# Fitting an antibody to the loops of a CdiI immunity protein

How can a binder cover aromatic rings and prolines while accommodating the charges scattered among them? That is the problem posed by this site on a CdiI immunity protein domain-containing protein from Streptomycetaceae. Built mostly from loops, it mixes nonpolar surface, which benefits from burial, with polar groups that need water or a partner.

The target sequence: MRGCDVPYHLRFFFEYGVDHTPLWPGPPAAPDVDSPYGSPCELERLPISPAIRAELERLCAWYQSSLDWDYPPDPSPWPAEQWELFGQQADAVLETLRHELGDGWVVMDLRKPS

The starting antibody Fv: VH: QVQLQESGPGLVKPSETLSLTCTVSGFSVSYYLKHWVRQAPGKGLEWLGVIGGSTQAAYNTPFTSRLTISVDTSKNQFSLKLSSVTAADTAVYYCARTFEGALEHWGQGTLVTVSS VL: EIVLTQSPDFQSVTPKEKVTITCRASQSVSDYLHWYQQKPDQSPKLLIKHASELESGIPSRFSGSGSGTDFTLTINSLEAEDAATYYCQQSNKKRSTFGQGTKLEIK

Co-folded model of the target and the binder:
């Protein structure tokens, strides 16, 4: 089982083109929670409730609409108010996620302002 | 380990279609933004376009009428087709993957020469 | 279109010395400015993302600074293997663009 030295780490951020999870492995990474390619983390493999999984998935899907699909390198078409609302909901789910995972886990908030 | 590798014909005749494939490993082609970038001999880098999942593509404006980028999830590949080529399209073509806005991983590049 | 202008176009450099390359954007790109190294016959390699974030595996002699319109790539103690062409790229404004390149050669 996990040793008592260092908790498993997850990195929390949203990525365009990854519409189902905002969680990424460590280091140190938990065994067997990652995709077959080693990242990102697959939510169904984490010890989290269906409610948190659904909320994380919803936010990932919503985040995809913040990309300018006419020319993705251009700035986001979301107004400041929409970024604020998204951020508030992301903050709320991160708090609940940390609570559900408990002391064996560290969730690093690595979201970039955008 | 993340790898991208371009493949396709190195010689294409003017007016024909240039067709290249990027085979990826170490990640699913269904994830991330994936790009095509080219470099004419002795020149700088030119961004061509990007694709997200299987259908979300965007192209640099000069190429919107000639360029198609597509994904084949069963082969873990994405592809470029550039129609009606001229000598100006002679370049090394790179596929690349974005992470956090930067082109973090690149293929080795493949030279395509447009010549009679 | 955002034009990125690098300086110098070319520089002959001495090992162990400090080298500075600049990139000037025609409009603000905030910190969405990235630096790439390209050696002859090789693909570009990401060095610095978001103006100052060193990419994993890149030697600490490389550093980046700046925001807005003026950006700098610094190599603090040049090594022979650093001979390459360096490109900046912006990812903040309409059409992602690259600078024209800065070629470094060892004296």
């Amino acid at each position: 089982m996990r040793g008592c030295d260092v908790p498993y780490h997850l990195r929390f951020f949203f990525e365009y083109g990854v519409d189902h999870t905002p969680l990424w492995p460590g280091p140190p990474a938990a065994p067997d929670v990652d995709s077959p390619y080693g990242s990102p983390c697959e939510l169904e493999r984490l010890p989290i409730s269906p409610a948190i999984r659904a909320e994380l998935e919803r936010l990932c899907a919503w985040y995809q609409s913040s990309l300018d699909w006419d020319y993705p390198p251009d700035p986001s078409p979301w107004p400041a108010e929409q970024w604020e609302l998204f951020g508030q909901q992301a903050d709320a789910v991160l708090e609940t996620l940390r609570h559900e995972l408990g002391d064996g886990w560290v969730v690093m908030d690595l979201r970039k302002p955008s | 380990q993340v790898q991208l590798q371009e493949s396709g014909p190195g010689l294409v005749k003017p007016s024909e279609t240039l067709s290249l494939t990027c085979t990826v490993s170490g990640f699913s082609v269904s994830y991330y933004l994936k790009h095509w970038v080219r470099q004419a001999p002795g020149k700088g880098l030119e961004w061509l376009g990007v694709i997200g999942g299987s259908t979300q593509a965007a192209y640099n404006t000069p190429f919107t009428s000639r360029l198609t980028i597509s994904v084949d999830t069963s082969k873990n590949q994405f592809s470029l087709k550039l129609s009606s080529v001229t000598a100006a399209d002679t370049a090394v073509y790179y596929c690349a993957r974005t992470f956090e806005g930067a082109l973090e991983h690149w293929g080795q590049g493949t030279l395509v020469t447009v010549s009679s | 279109e955002i034009v990125l202008t690098q300086s110098p176009d070319f520089q002959s450099v001495t090992p162990k010395e400090k080298v500075t390359i600049t990139c000037r954007a025609s409009q603000s790109v905030s910190d969405y400015l990235h630096w790439y190294q390209q050696k002859p016959d090789q693909s570009p390699k990401l060095l610095i993302k978001h103006a100052s974030e060193l990419e994993s595996g890149i030697p600490s002699r490389f550093s980046g600074s700046g925001s807005g319109t003026d950006f700098t790539l610094t190599i603090n103690s040049l090594e022979a293997e650093d001979a390459a062409t360096y490109y900046c790229q912006q990812s903040n404004k309409k059409r992602s663009t690259f600078g024209q390149g800065t070629k470094l050669e060892i004296k």

All structures and binding outcomes here are computed predictions, not measurements. Numbering is sequential along each chain and follows no antibody scheme.

At the start, the heavy chain covers target Phe13, Glu15, Tyr16, Val18, His20 and Trp24 and reaches Trp69. The light chain meets target Asp74 and Lys112. Each variant is made from the best design so far, called the parent sequence.

## CDR-L3 and the heavy-chain loops

With tyrosine in place of light-chain Asn92, the predicted interface is likely as good as that of the parent sequence. Neither residue makes a lasting target contact from this CDR-L3 position, so the ring apparently adds nothing. Asparagine stays.

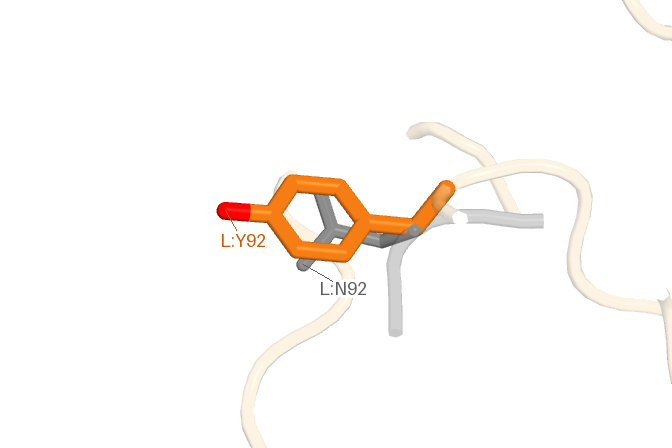
Tyrosine in place of light-chain Asn92, with the old binder overlaid on the new pose; close-ups show old side chains gray, new ones orange and target residues blue, though none is near enough here. Here and below, any dashes link polar atoms that lie close in one sampled model; some don't hold up in repeat predictions, and the text doesn't count them.

The next variant has serine in place of heavy-chain Glu100; relative to the parent sequence, predicted binding deteriorates. This CDR-H3 glutamate hydrogen-bonds through its backbone to target Glu15, while the variant cannot be placed reliably. Serine has the same backbone, so that contact alone does not explain the loss.

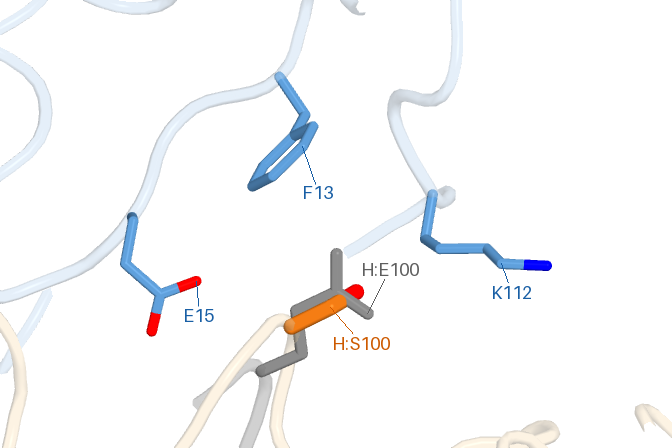
Serine in place of heavy-chain Glu100, with target Phe13, Glu15 and Lys112.

Engineered together into CDR-H1, tyrosine in place of heavy-chain Ser28 and serine in place of heavy-chain Tyr31 are predicted to loosen binding. In the parent sequence, Ser28 rests against target Tyr37, while Tyr31 touches target Pro40 and hydrogen-bonds to His20 and Glu42. The variant's contacts are uncertain, and either added bulk or the missing ring could be responsible.

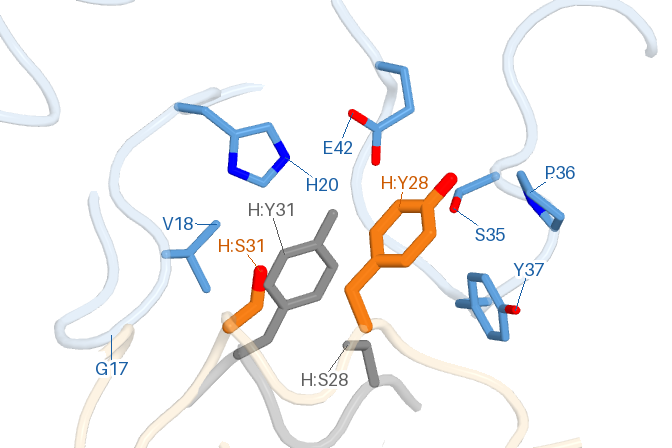
Tyrosine and serine in place of heavy-chain Ser28 and Tyr31, with target His20, Tyr37 and Glu42.

With glutamate in place of heavy-chain Gly101, the modelled interface is likely better than before. Glycine has no stable target contact, whereas glutamate grazes target Tyr16. Elsewhere, heavy-chain Tyr31 loses its hydrogen bond to target Glu42. So faint a new contact hardly explains the gain, but this variant becomes the parent sequence.

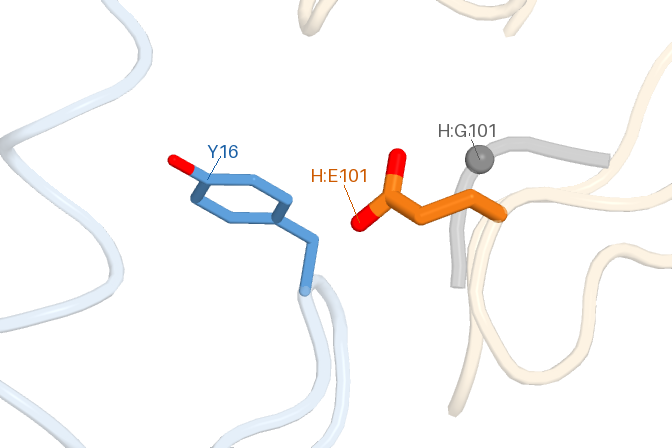
Glutamate in place of heavy-chain Gly101, with target Tyr16.

## Aromatic side chains at the interface

Next comes valine in place of heavy-chain Phe27; predicted binding deteriorates sharply. The phenylalanine only brushes target Tyr37, yet without it no dependable binding arrangement emerges. Its ring may support the shape of CDR-H1, a role that target contacts would not reveal.

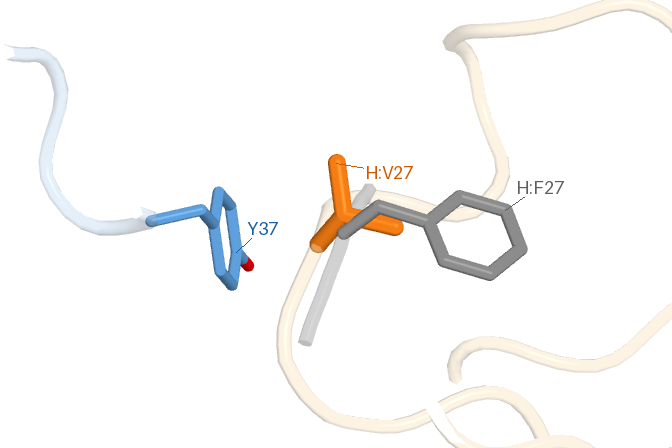
Valine in place of heavy-chain Phe27, overlaid on the earlier pose, with target Tyr37.

Introduced into CDR-L2, tryptophan in place of light-chain His50 is expected to preserve binding. Both rings lie against target Lys112, and the larger one finds no additional partner. The parent sequence keeps histidine.

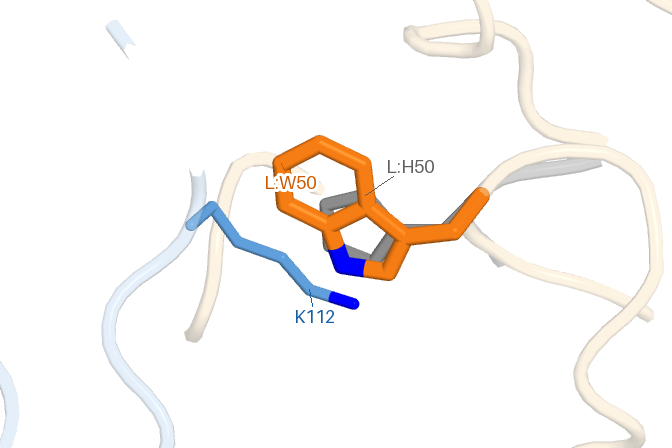
Tryptophan in place of light-chain His50, with target Lys112.

With tryptophan in place of heavy-chain Phe99, the computed interface is likely far worse than that of the parent sequence. This CDR-H3 phenylalanine nestles against target Phe13 and Trp24, whereas the variant has no trustworthy placement. Aromatic character alone seems insufficient, perhaps because the space fits only a smaller ring.

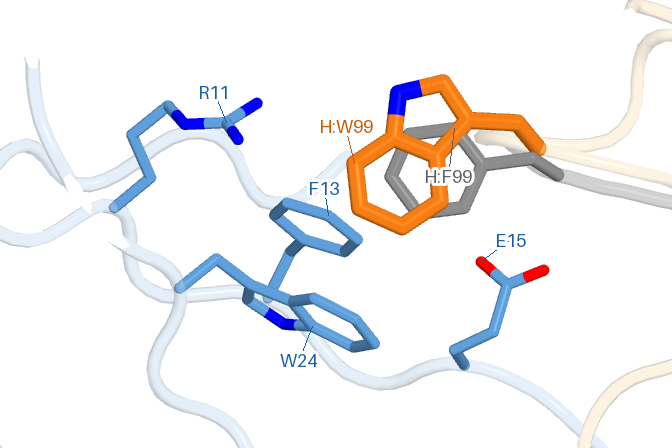
Tryptophan in place of heavy-chain Phe99, with target Arg11, Phe13, Glu15 and Trp24.

Another variant combines threonine in place of heavy-chain Phe27 with isoleucine in place of heavy-chain Leu33; predicted binding deteriorates. Threonine loses the glancing contact with target Tyr37, while isoleucine keeps target Tyr16 but trades Trp69 for Leu67. The antibody shifts, and heavy-chain Tyr32 loses its packing against target Glu15 and Trp24. Either substitution could cause this disturbance.

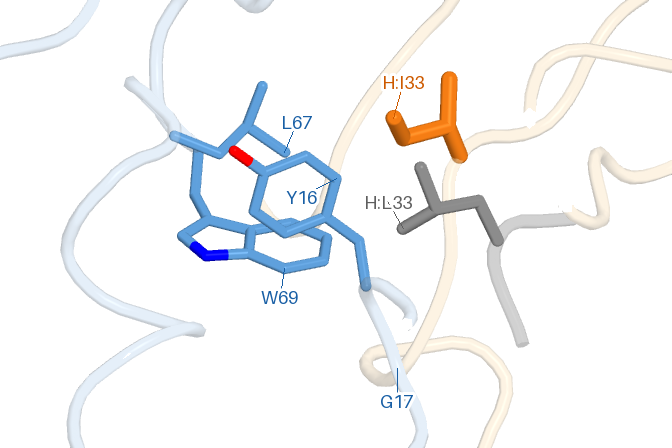
Isoleucine in place of heavy-chain Leu33, with target Tyr16, Gly17, Leu67 and Trp69.

## Around target Glu15, His20 and Asp74

Engineered into the parent sequence, aspartate in place of heavy-chain Tyr31 tightens predicted binding. By this stage the tyrosine simply leans on target His20, whereas aspartate hydrogen-bonds to it. A short carboxylate plausibly suits the histidine's polar ring better than a bulky neighbour does. Aspartate is carried forward.

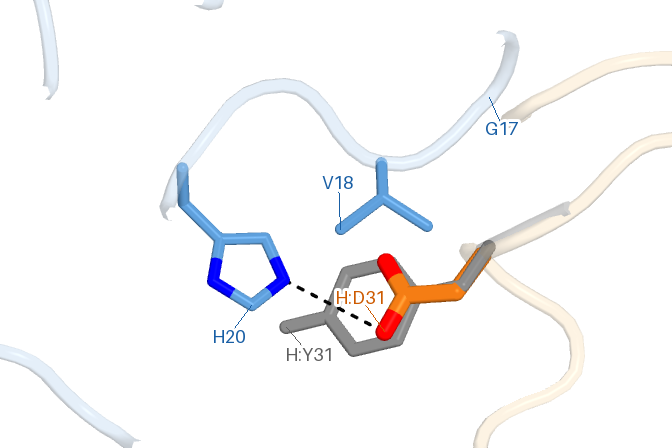
Aspartate in place of heavy-chain Tyr31, with target Gly17, Val18 and His20.

With lysine in place of heavy-chain Tyr32, the predicted interface is likely much poorer. Tyrosine fits against target Glu15, Val18 and Trp24, and its backbone hydrogen-bonds to that of Gly17. The variant yields no convincing complex. Although Glu15 offers an opposite charge, a flexible lysine probably cannot replace the ring's broad packing surface.

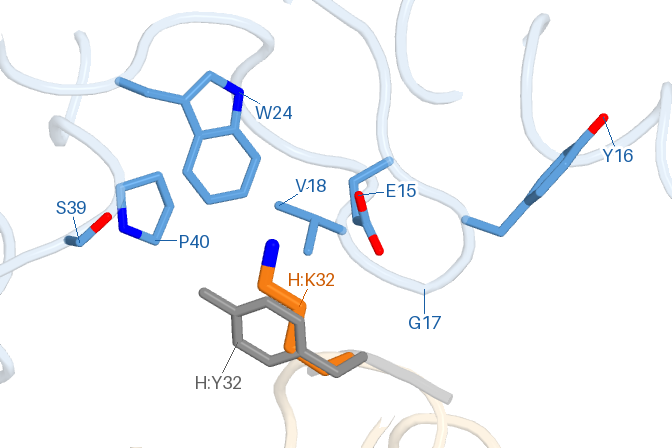
Lysine in place of heavy-chain Tyr32, overlaid on the earlier pose, with target Glu15, Gly17, Val18 and Trp24.

The following variant carries threonine in place of light-chain Lys93; computed binding improves. Lysine only skims target Pro73, Asp74 and Pro75, while threonine settles against Asp74. In addition, light-chain Lys94 gains a salt bridge to target Asp74, and heavy-chain Ala58 meets target Trp69. The shorter side chain may let CDR-L3 sit closer, and it joins the parent sequence.

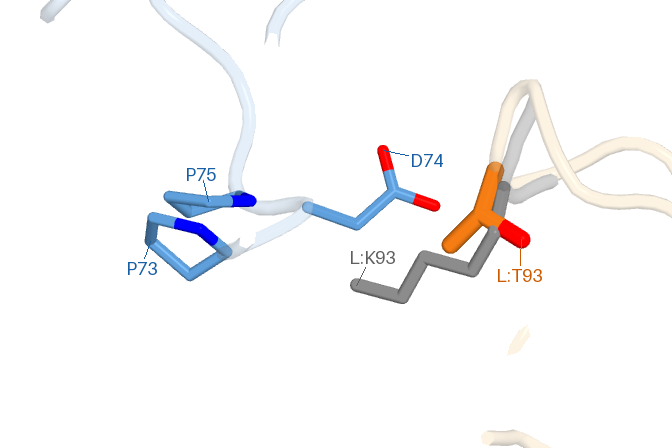
Threonine in place of light-chain Lys93, with target Pro73, Asp74 and Pro75.

Introduced together, glutamate in place of heavy-chain Phe27 and methionine in place of heavy-chain Phe99 are predicted to loosen binding greatly. One lost ring lies near target Tyr37 in the parent sequence, and the other against Phe13, Glu15 and Trp24. The new contacts cannot be assigned with confidence. Each position is already sensitive when changed alone, so both may contribute.

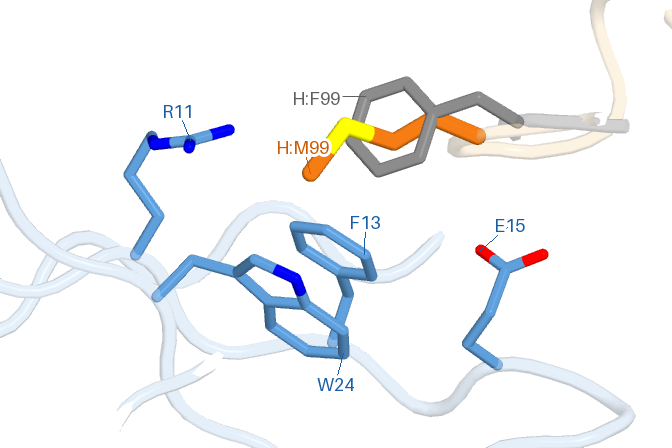
Methionine in place of heavy-chain Phe99, with target Arg11, Phe13, Glu15 and Trp24.

With isoleucine in place of heavy-chain Gly52 and glutamine in place of heavy-chain Glu100, the modelled interface likely equals that of the parent sequence. In CDR-H2, isoleucine firms up a marginal contact with target Trp69. Glutamine keeps the backbone bond to target Glu15, touches Phe13, and adds hydrogen bonds to Glu15 and the Phe14 backbone. Light-chain Asp31 also gains a salt bridge to target Lys112.

However, heavy-chain Tyr32 loses target Trp24, and heavy-chain Leu33 loses target Leu67 and Trp69. Gains and losses appear to cancel, and neither substitution is kept.

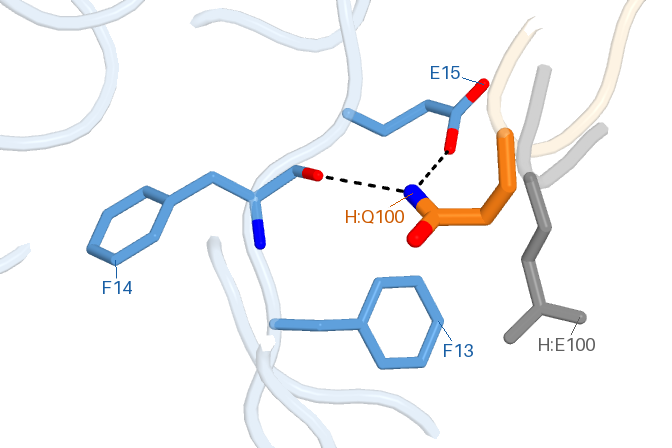
Glutamine in place of heavy-chain Glu100, with target Phe13, Phe14 and Glu15.

Next are histidine in place of heavy-chain Asp31 and leucine in place of heavy-chain Tyr32; predicted binding deteriorates severely. The pair removes both the carboxylate that bonds to target His20 and the ring spanning Glu15, Val18 and Trp24. The variant's position on the target is uncertain, and the two effects cannot be separated.

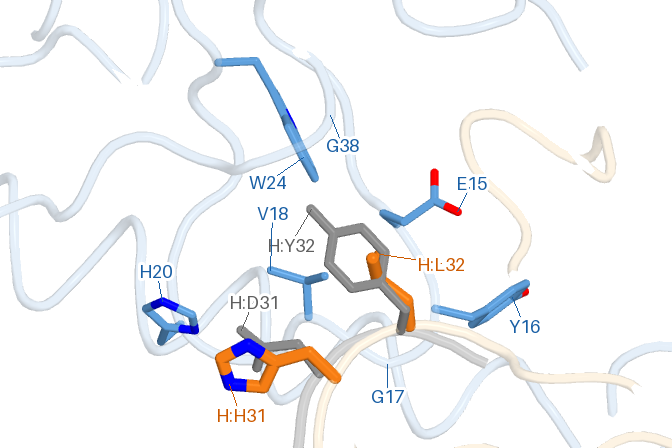
Histidine and leucine in place of heavy-chain Asp31 and Tyr32, with target Glu15, Val18, His20 and Trp24.

## The target loops bearing Trp69 and Gly17

Engineered into CDR-L3, leucines in place of light-chain Lys94 and Arg95 are predicted to tighten binding greatly. Both original residues form salt bridges with target Asp74, and the lysine also contacts Asp68 and Trp69. Now Leu94 lies against target Leu67, Trp69 and Pro72, while Leu95 covers Pro72 and Pro73. Both leucine backbones hydrogen-bond to the backbone of target Pro72.

Elsewhere, heavy-chain Ala58 gains target Pro72 and light-chain Thr93 gains Pro73, although heavy-chain Leu33 loses Leu67. Burying this nonpolar patch is plausibly worth more than salt bridges that compete with water. Both leucines enter the parent sequence, and the credit belongs to the pair.

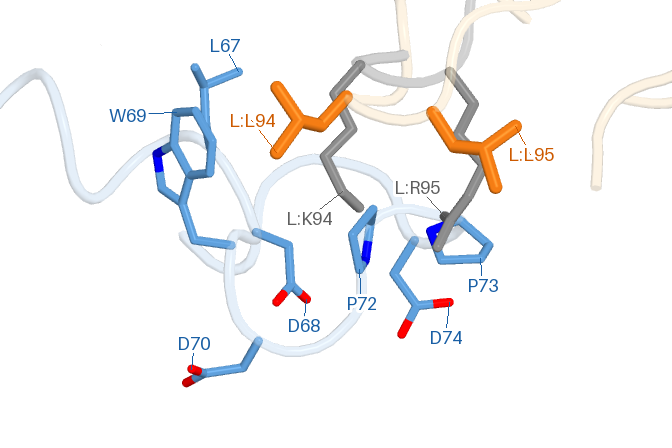
Leucines in place of light-chain Lys94 and Arg95, with target Leu67, Trp69, Pro72, Pro73 and Asp74.

With phenylalanine in place of heavy-chain Tyr32, the predicted interface is likely on a par with that of the parent sequence. Packing against target Glu15, Val18 and Trp24 survives, as does the backbone bond to Gly17. This suggests that the ring matters and the hydroxyl is dispensable. Tyrosine stays.

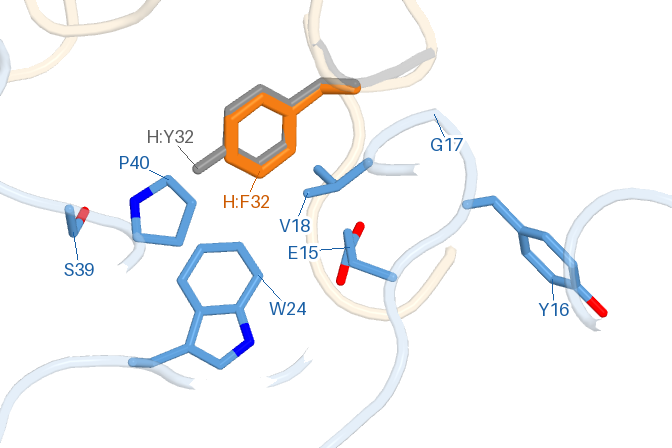
Phenylalanine in place of heavy-chain Tyr32, with target Glu15, Gly17, Val18 and Trp24.

A further variant has proline in place of heavy-chain Tyr32 and tyrosine in place of heavy-chain Leu33; computed binding deteriorates steeply. No reliable complex emerges. Proline lacks both an aromatic ring and a backbone amide hydrogen, so it may disrupt the packing and the pairing with target Gly17. Tyrosine may also crowd target Tyr16 and Trp69, where leucine fits.

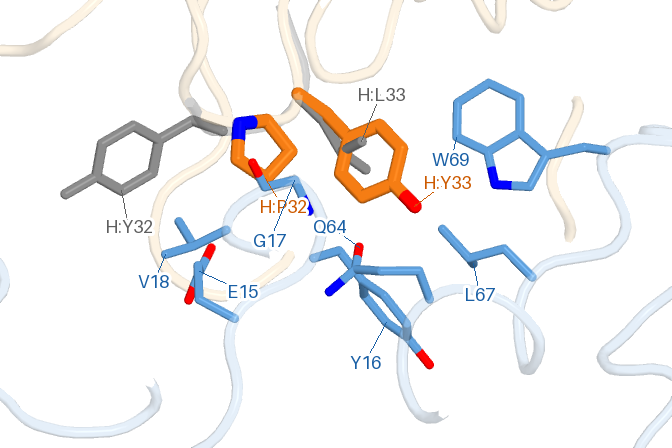
Proline and tyrosine in place of heavy-chain Tyr32 and Leu33, overlaid on the earlier pose, with target Tyr16, Gly17 and Trp69.

## The whole interface

The best design carries heavy-chain Asp31 and Glu101 with light-chain Thr93, Leu94 and Leu95. It is predicted to bind far better than the starting antibody, and its interface is modelled with confidence.

Its sequence: VH: QVQLQESGPGLVKPSETLSLTCTVSGFSVSDYLKHWVRQAPGKGLEWLGVIGGSTQAAYNTPFTSRLTISVDTSKNQFSLKLSSVTAADTAVYYCARTFEEALEHWGQGTLVTVSS VL: EIVLTQSPDFQSVTPKEKVTITCRASQSVSDYLHWYQQKPDQSPKLLIKHASELESGIPSRFSGSGSGTDFTLTINSLEAEDAATYYCQQSNTLLSTFGQGTKLEIK

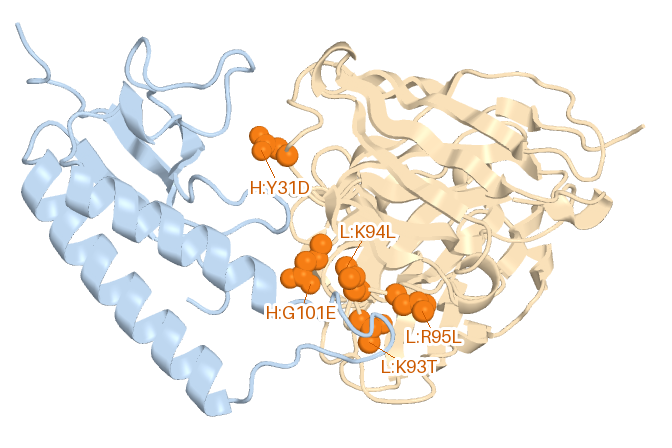
The final complex, with the target pale blue, the binder pale orange and side chains that differ from the start as orange spheres.

The predictions favor two well-packed regions. In one, heavy-chain Phe99 and a tyrosine or phenylalanine at heavy-chain position 32 cover target Phe13, Glu15, Val18 and Trp24. Nearby, heavy-chain Asp31 supplies a hydrogen-bond partner for target His20, and heavy-chain Glu101 rests against Tyr16. In the other, the compact light-chain Thr93 and nonpolar Leu94 and Leu95 follow the target loop from Leu67 to Pro75, with heavy-chain Leu33 and Ala58 helping to cover Trp69.

The predictions also favor keeping heavy-chain Phe27, despite its minimal target contact. In the heavy chain, they argue against losing the aromatic ring at position 32, enlarging Phe99 to tryptophan or shortening Glu100 to serine. In CDR-L3, they favor fitting the target's tryptophan and prolines over pairing positive charges with its Asp74.